Researcher: I have a nanobody posed against a four helix bundle protein from bacteria.
Target: MGNYKELIVWQKSVDLVTDIYSCTKNFPKEELYSLTSQIRRSSISIPSNIAEGHSRRSQIDYLQFLKIARGSCAEFETQLIISKNLNYLNTDEFDHLSKKSEEIAKMLNALITKLQTNS
Starting nanobody: QVQLQESGGGLVQAGGSLRLSCAASGRTSSVYYFGWFRQAPGKEREFVAAIKWLSGITKYVDSVKGRFTISRDNSKNTVYLEMNSLKPEDTAVYYCGATEKWSPDYSRPENYDYWGQGTQVTVSS

The two are predicted to dock like this:
């Protein structure tokens, strides 16, 4: 795969980012430079790190960036839970975002395992 | 495991309006996209409109832009298609579809996992 844009995990991660920008539009104004900016940043970091690792043409670098993306998934999931507990997200929004985040994390773990086994 | 039921079809004069509803039940929290498609006799199912369930981002086929509006009501698990300025060429069976598997192209019927039974829309001149 020479083009990271063909990776399903990247495509799904980009889609997650668009969902977060939509869902956070109605977060309280006081969160704009706090929780809102943090959850948007962690969501963007997921596809950004996948793309950067893939582009470096080094399996060691690719693995390292995939692990960073996985860490961003954990940060994002934590911020999702906080957002639900504060009632910034309703149950349907939380369930959709959590499902998509879980699927992305599983895809990242599978890629990480594959690269570690082959190295 | 998603069940879809369309309603709201009927006979209407050209220039008229109809509102279609698609009631979803089952595991609707796992749906990524809902779409409206239509099928005229002897033709393949044609994309009309789609909505990303969570973000509300929409897409339309060019022939219905400005006339049709897709929307959602998450509290009722219902997707709507508001059809205005109807033309005889809009006559078809309208189907609601849902995707449980994520796909980058939600305008293709083969990417939809669940379908309703359809509702007839007939536009007389």
């Amino acid at each position: 795969m020479g083009n990271y844009k063909e990776l399903i995990v990247w495509q799904k991660s980009v889609d997650l980012v668009t969902d977060i920008y939509s869902c956070t539009k109605n977060f309280p104004k006081e969160e704009l430079y706090s929780l809102t900016s943090q959850i948007r940043r962690s969501s963007i970091s997921i596809p950004s790190n996948i793309a950067e690792g893939h582009s470096r043409r080094s399996q060691i670098d690719y693995l390292q960036f995939l692990k960073i993306a996985r860490g961003s998934c954990a940060e994002f999931e934590t911020q999702l839970i906080i957002s639900k507990n504060l009632n910034y997200l309703n149950t349907d929004e939380f369930d959709h975002l959590s499902k998509k985040s879980e699927e992305i994390a599983k895809m990242l773990n599978a890629l990480i395992t594959k690269l570690q086994t082959n190295s | 495991q998603v069940q879809l039921q369309e309603s709201g079809g009927g006979l209407v004069q050209a220039g008229g309006s109809l509102r279609l509803s698609c009631a979803a039940s089952g595991r609707t929290s796992s749906v990524y996209y809902f779409g409206w498609f239509r099928q005229a006799p002897g033709k393949e199912r044609e994309f009309v409109a789609a909505i990303k369930w969570l973000s509300g981002i929409t897409k339309y086929v060019d022939s219905v832009k400005g006339r049709f509006t897709i929307s959602r009501d998450n509290s009722k698990n219902t997707v709507y298609l508001e059809m205005n300025s109807l033309k005889p060429e809009d006559t078809a069976v309208y189907y609601c579809g849902a995707t449980e598997k994520w796909s980058p192209d939600y305008s293709r019927p083969e990417n939809y996992d669940y379908w309703g039974q359809g509702t007839q829309v007939t536009v007389s001149s």
How does it sit?

Modeller: All structures and outcomes we discuss are computed; nothing here has been measured. Numbering simply runs along each chain. In the model, the nanobody lies across the target's helices. Its Leu54 packs among the target's Asp19, Cys23, Glu93, His96 and Leu97. Its Lys52 forms a salt bridge with target Asp15, and its Trp102 packs on Gln11, Lys12 and Asp15. Its Tyr32 covers target Lys100 and hydrogen-bonds to Glu103, while the backbones of Ser29 and Val31 bond to His96 and that of Ser55 to Ser22. This is the first incumbent; a mutant replaces it only by outranking it.

Researcher: Would ordering Tyr32 to Met, Ser55 to Arg and Pro104 to Tyr together give me a better binder than I have now?

Modeller: No, a far worse binder is predicted. Tyr32 gives up its place on target Lys100 and Glu103, and the model finds no dependable placement for the mutant. Methionine cannot replace tyrosine's hydroxyl, which may contribute, but three substitutions share the result.

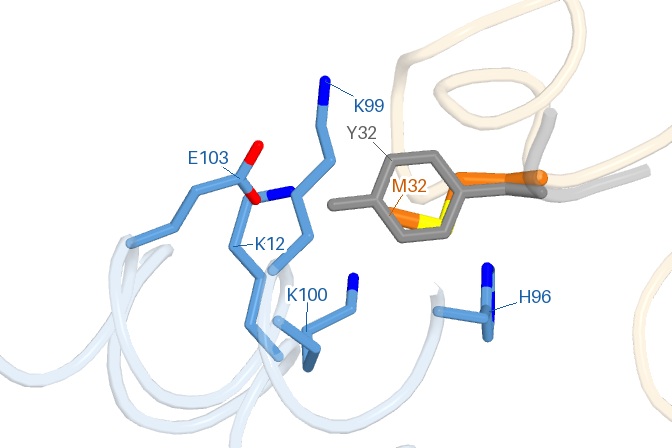
Tyr32 to Met, with the old side chain gray, the new one orange and target residues Lys99, Lys100 and Glu103 among those in blue. Dashes in these pictures mark polar contacts in a single prediction; the text counts only contacts that most of the models share.

Researcher: Rate Ser55 to Ala as a modification to the nanobody's binding.

Modeller: Neutral, most likely, so the incumbent stays. Residue 55 meets target Ser22 through its backbone, and that hydrogen bond remains with alanine. The serine hydroxyl therefore seems dispensable, although Trp102 loses its modelled hydrogen bond to target Asp15.

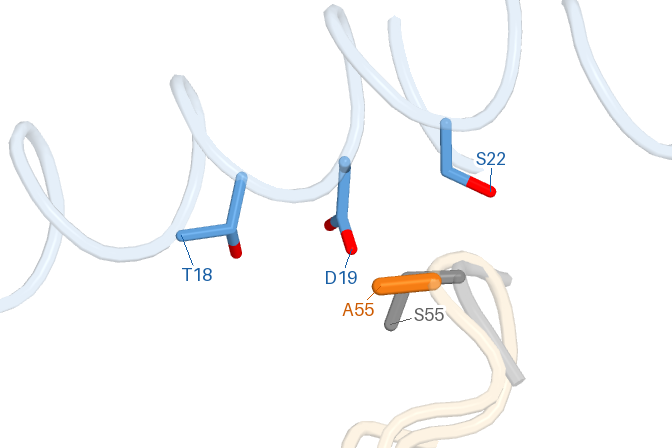
Ser55 to Ala beside target residues Thr18, Asp19 and Ser22.

Researcher: Assuming a mutant with Ser30 to Lys, Tyr32 to Thr and Leu54 to Phe were built, would it beat the incumbent?

Modeller: Probably not; it is predicted to fall far short. Leu54 had filled the patch around target His96 and Leu97, Tyr32 had covered Lys100, and Ser30 had only grazed His96 and Lys99. The mutant's pose is too uncertain to read new contacts. Lysine at 30 would bring positive charge towards target Lys99, a plausible but unisolated handicap.

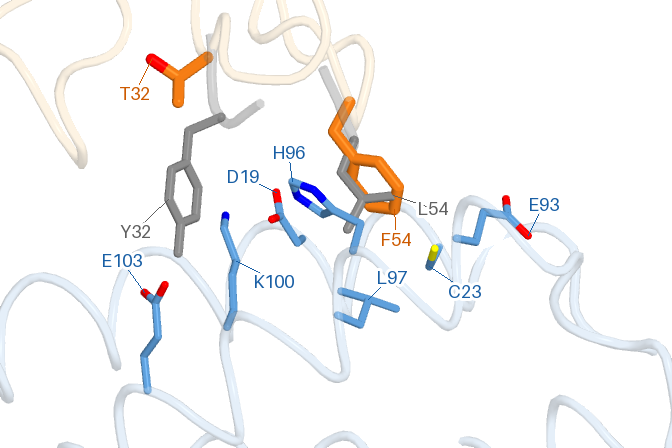
Leu54 to Phe and Tyr32 to Thr, near target residues His96, Leu97, Lys100 and Glu103.

Researcher: Is a mutant with Ser29 to Phe, Tyr32 to Arg and Leu54 to Met likely to gain or lose affinity?

Modeller: Likely to lose affinity, and by a large margin in the predictions. The incumbent's Ser29 backbone bond to His96, its Tyr32 contacts and its Leu54 packing have no reliable counterparts in the mutant. Arginine at 32 would put positive charge near target Lys100, which may be part of the trouble.

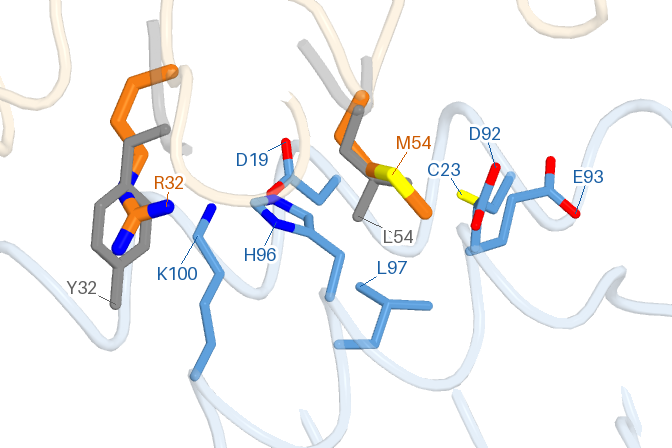
Leu54 to Met and Tyr32 to Arg, near target residues Glu93, His96, Leu97 and Lys100.

Researcher: Would ordering Ser30 to Gly with Tyr32 to Leu give me a better binder?

Modeller: No, a far worse binder, as modelled. Ser30 had little contact to lose, whereas Tyr32 had both packing and a hydrogen bond to target Glu103. Leucine offers bulk but no hydrogen-bonding group, a likely weakness here, though the pair was not separated and its pose is unclear.

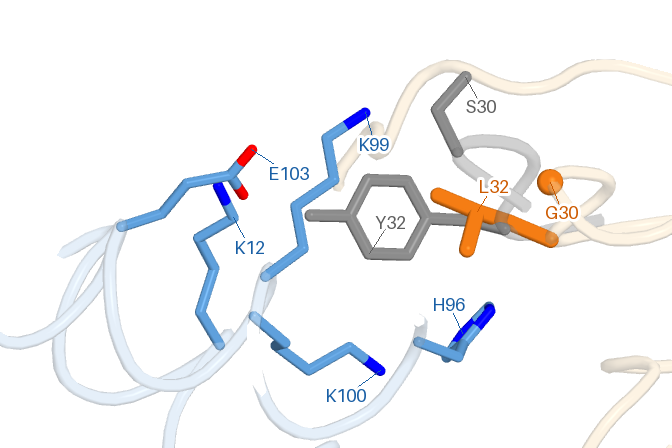
Tyr32 to Leu and Ser30 to Gly, near target residues His96, Lys99, Lys100 and Glu103.

Researcher: How would you rate Val31 to Asn plus Leu54 to Asn?

Modeller: Harmful, most likely; the mutant ranks plainly below the incumbent. Val31 had used its backbone to reach target His96, and Leu54 had packed around Cys23 and Leu97. Asparagine at 54 is more polar and probably suits that greasy packing less well. No trustworthy pose shows what replaces it.

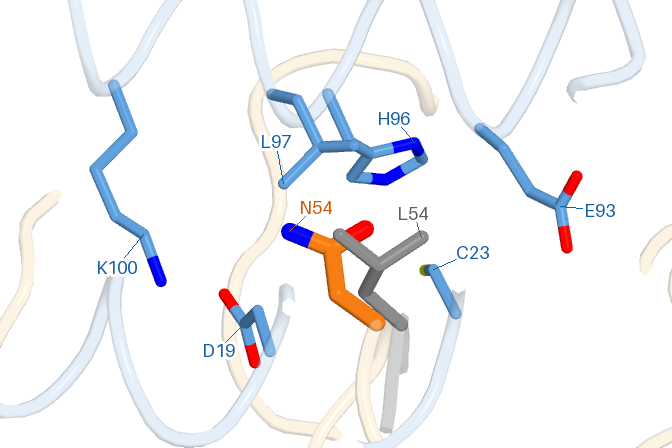
Leu54 to Asn, laid onto the earlier design's pose, near target residues Cys23, Glu93, His96 and Leu97.

Researcher: If Val31 to Ala and Trp102 to Asp were built together, would the mutant beat the incumbent?

Modeller: Probably not; a large shortfall is predicted. Trp102 had spread over target Gln11, Lys12 and Asp15. Aspartate removes that aromatic surface and carries the same charge as Asp15, a likely penalty. The mutant has no settled pose, and the part played by alanine at 31 stays unknown.

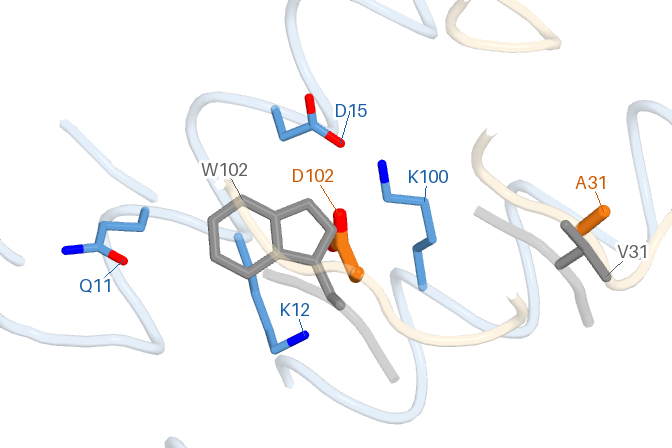
Trp102 to Asp and Val31 to Ala, near target residues Gln11, Lys12, Asp15 and Lys100.

Researcher: Is Val31 to Met with Thr99 to Ser likely to gain or lose affinity?

Modeller: Likely to gain affinity: the mutant is predicted better and becomes the incumbent, carrying both substitutions. Met31 keeps the backbone bond to target His96, and residue 99 touches nothing steadily before or after. Leu54 gains a backbone bond to Ser22 while Lys52 loses one to Thr18. That exchange doesn't clearly explain the gain.

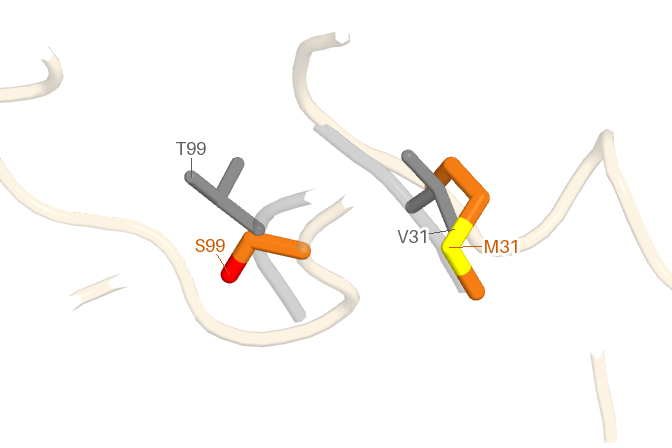
Val31 to Met and Thr99 to Ser, with no target residue close enough to be drawn.

Researcher: Would ordering Ser29 to Asp and Ser30 to Tyr on this new incumbent give me a better binder?

Modeller: No, a far worse binder is expected. Ser29 now packs on target Asp92 as well as bonding to His96 through its backbone. Aspartate would set negative charge against Asp92, a probable source of repulsion. Tyrosine at 30 may matter too, but the pose is too unsure to tell.

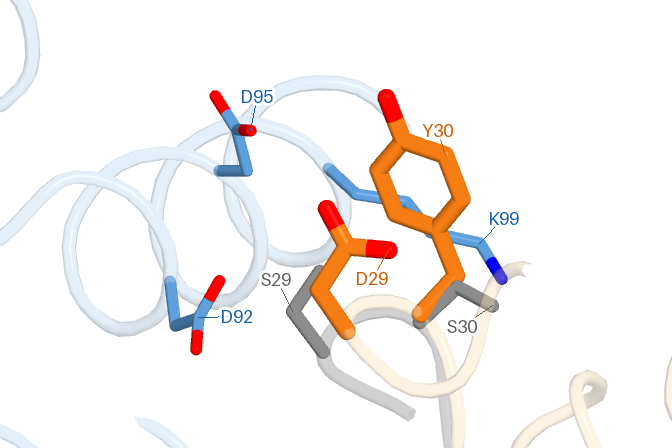
Ser29 to Asp and Ser30 to Tyr, near target residues Asp92, Asp95 and Lys99.

Researcher: Rate Tyr32 to Met, Ser55 to Tyr and Ile57 to Thr as a set.

Modeller: Harmful, most likely, with a plain drop in predicted rank. Tyr55 gains packing on target Asp19, Ser22, Cys23 and Glu93, but the whole pose shifts. Met32 packs on His96 and loses the tyrosine's hydrogen bonds to Lys99 and Glu103; Thr57 gives up packing on Thr18. The added contact at 55 evidently doesn't offset the set's losses.

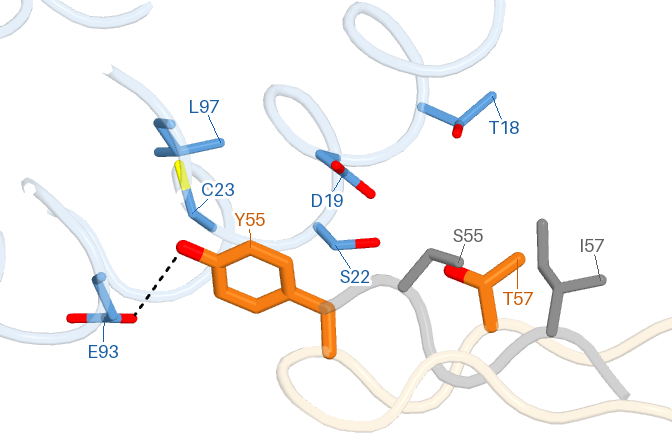
Ser55 to Tyr and Ile57 to Thr, near target residues Thr18, Asp19, Ser22 and Cys23.

Researcher: Assuming Trp53 to Tyr, Lys101 to Glu and Asp113 to Ser were built together, would that mutant beat the incumbent?

Modeller: Most likely, yes, and by a large predicted margin; all three substitutions are carried forward. Tyr53 still packs on target His96 but no longer on Asp92. Nanobody residues 101 and 113 have no steady target contact in either version. The contacts don't account for the gain, and no single substitution can claim it.

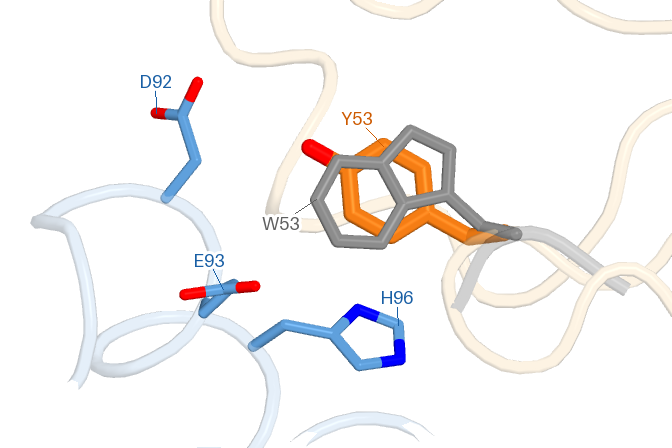
Trp53 to Tyr beside target residues Asp92, Glu93 and His96.

Researcher: Is Ser29 to Thr alone likely to gain or lose affinity?

Modeller: Likely to lose affinity, with a large predicted drop. Yet Thr29 shows the same contacts as serine: packing on target Asp92 and a backbone hydrogen bond to His96. The contacts offer no explanation for this one.

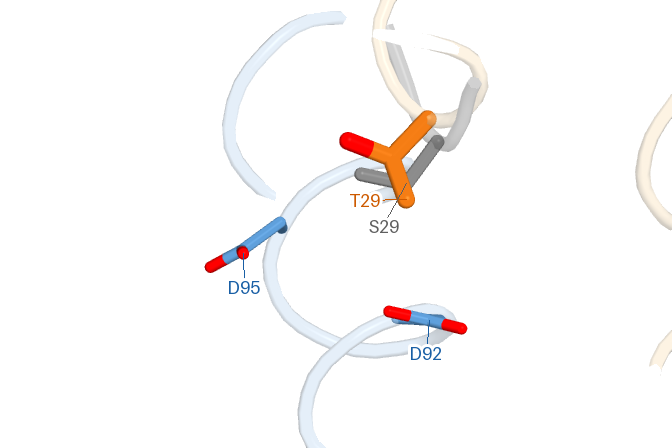
Ser29 to Thr beside target residues Asp92 and Asp95.

Researcher: Would Ser30 to Tyr, Tyr32 to Phe and Ile57 to Leu together make a better binder?

Modeller: No, a far worse binder, according to the predictions. Residue 30 still packs on target Lys99, and residue 57 still only brushes Thr18. The visible change is at 32, where phenylalanine keeps an aromatic ring on His96 and Lys100 but loses the hydrogen bonds to Lys99 and Glu103. The missing hydroxyl is a reasonable suspect, not a proven one.

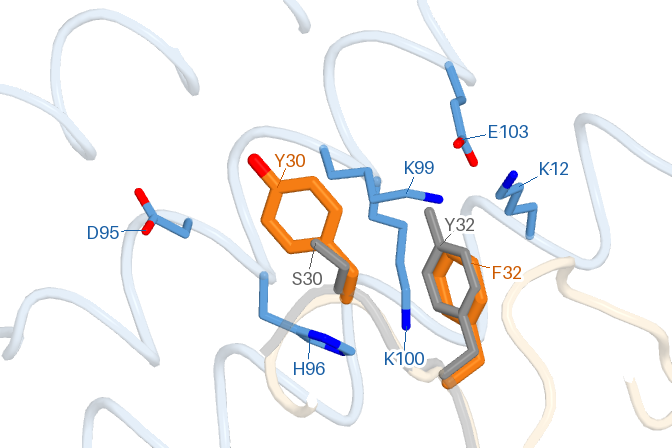
Tyr32 to Phe and Ser30 to Tyr, near target residues His96, Lys99, Lys100 and Glu103.

Researcher: Rate Tyr32 to Gln with Ser55 to Phe.

Modeller: Harmful, most likely, and severely so. Phe55 packs widely, on target Asp19, Cys23, Glu93, His96 and Leu97, but the pose moves. Gln32 has only slight contact with His96 and Lys100, and the backbone bonds from Ser29 and Met31 to His96 disappear. New packing at 55 seems a poor trade for those anchors.

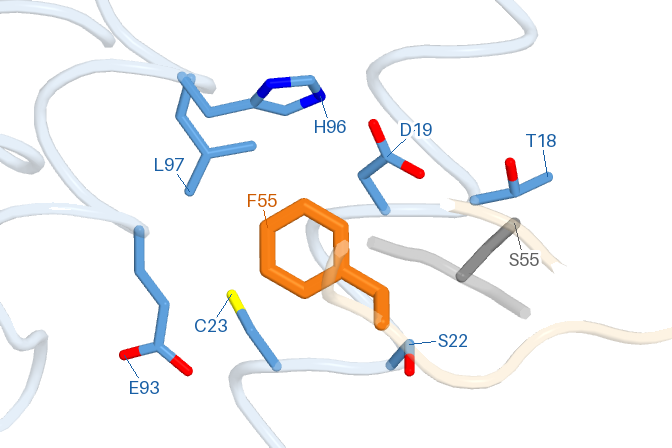
Ser55 to Phe, near target residues Asp19, Cys23, Glu93, His96 and Leu97.

Researcher: Would a mutant with Tyr32 to Arg, Trp102 to Lys and Pro104 to Phe beat the incumbent?

Modeller: Probably not; it is predicted to fall far short. The incumbent's Trp102 and Pro104 both pack on target Ile8 and Gln11, and Tyr32 works around Lys99 and Lys100. Arginine there would again add positive charge beside lysines, a likely drawback. With no dependable pose, the three effects can't be separated.

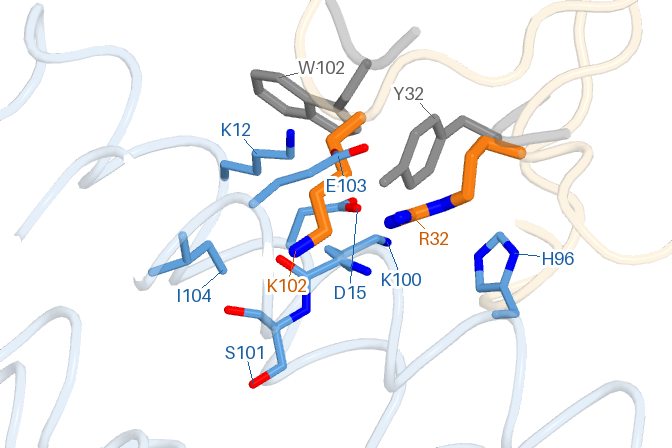
Tyr32 to Arg and Trp102 to Lys, laid onto the earlier design's pose, near target residues Lys12, Asp15, Lys100 and Glu103.

Researcher: And Tyr32 to Ser by itself: a likely gain or loss of affinity?

Modeller: Likely to lose affinity, by a wide computed margin. This mutant isolates position 32. Serine barely reaches target His96, and the contacts with Lys99, Lys100 and Glu103 vanish, as does Trp102's hydrogen bond to Asp15. Serine is probably too small to do the tyrosine's job.

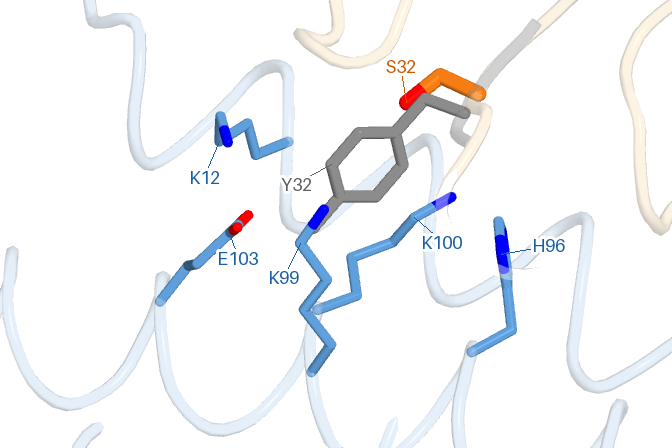
Tyr32 to Ser, near target residues His96, Lys99, Lys100 and Glu103.

Researcher: Would ordering Asn111 to Leu give me a better binder?

Modeller: Yes, a better binder is predicted, and Leu111 joins the incumbent. Neither asparagine nor leucine touches the target steadily here, so the interface contacts don't explain the improvement.

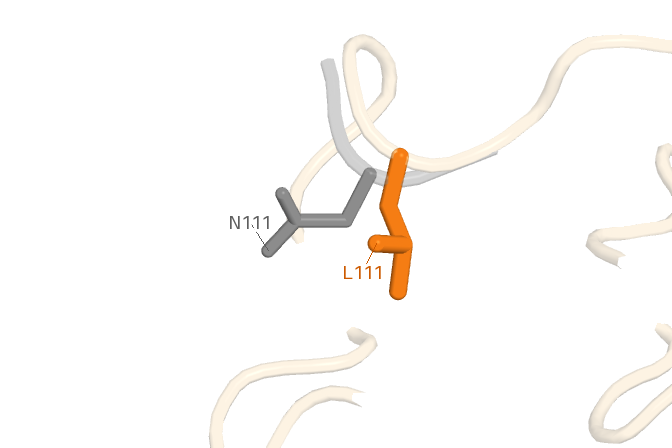
Asn111 to Leu, with no target residue close enough to be drawn.

Researcher: Rate Ser29 to Ile, Ser55 to Asp and Ile57 to Thr on that incumbent.

Modeller: Harmful, most likely, with a large predicted loss. Ile29 keeps the backbone bond to target His96 and adds packing on Asp95, and Tyr53 gains a hydrogen bond to Asp92. But Asp55 sits near Asp19 with the same negative charge, a plausible cost, and Trp102 loses its packing on Ile8. The shares of blame remain open.

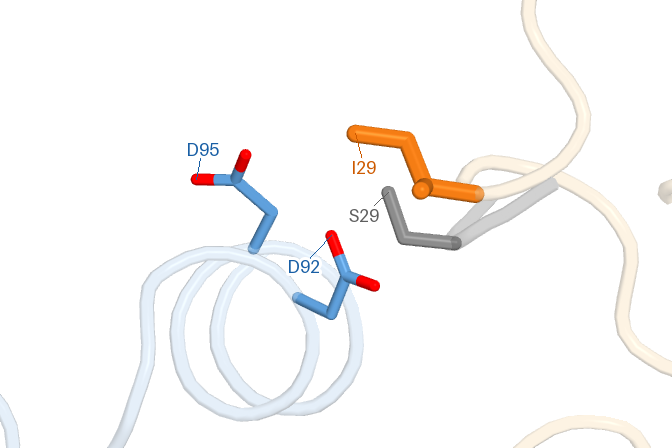
Ser29 to Ile beside target residues Asp92 and Asp95.

Researcher: Which design stands at the end?

Modeller: The incumbent with Val31 to Met, Trp53 to Tyr, Thr99 to Ser, Lys101 to Glu, Asn111 to Leu and Asp113 to Ser. It is predicted to be far better than the start, with a confidently modelled interface.
Final nanobody: QVQLQESGGGLVQAGGSLRLSCAASGRTSSMYYFGWFRQAPGKEREFVAAIKYLSGITKYVDSVKGRFTISRDNSKNTVYLEMNSLKPEDTAVYYCGASEEWSPDYSRPELYSYWGQGTQVTVSS

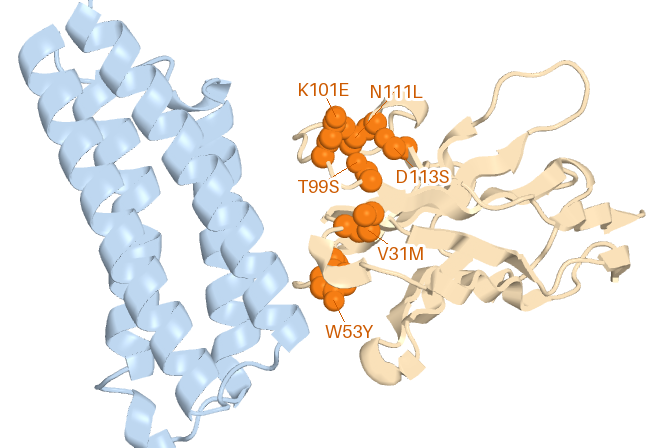
The whole final complex, target pale blue and nanobody pale orange, with side chains that differ from the start as orange spheres.

Researcher: So what does this target want from a binder?

Modeller: The predictions favor keeping Tyr32, whose ring and hydroxyl together serve target His96, Lys100 and Glu103. Every replacement tried there ranks lower, though only serine was tested alone. Avoid arginine beside those lysines.

They also favor a greasy side chain at 54, among target Cys23, His96 and Leu97; leucine is the best seen, but its replacements always came with other changes. Keep the broad aromatic Trp102 over Ile8, Gln11, Lys12 and Asp15, with Pro104 beside it, under the same caution. Lys52 suits the acidic Asp15, though it was never varied.

At 29, stay with serine: even threonine alone is predicted to cost a lot, for reasons the contacts don't show. At 55, small is enough: alanine holds even, while larger or charged residues appear only in losing combinations. Position 31 works through its backbone, and methionine there came with a gain. Finally, don't judge by contacts alone: Leu111 is predicted to help without steadily touching the target.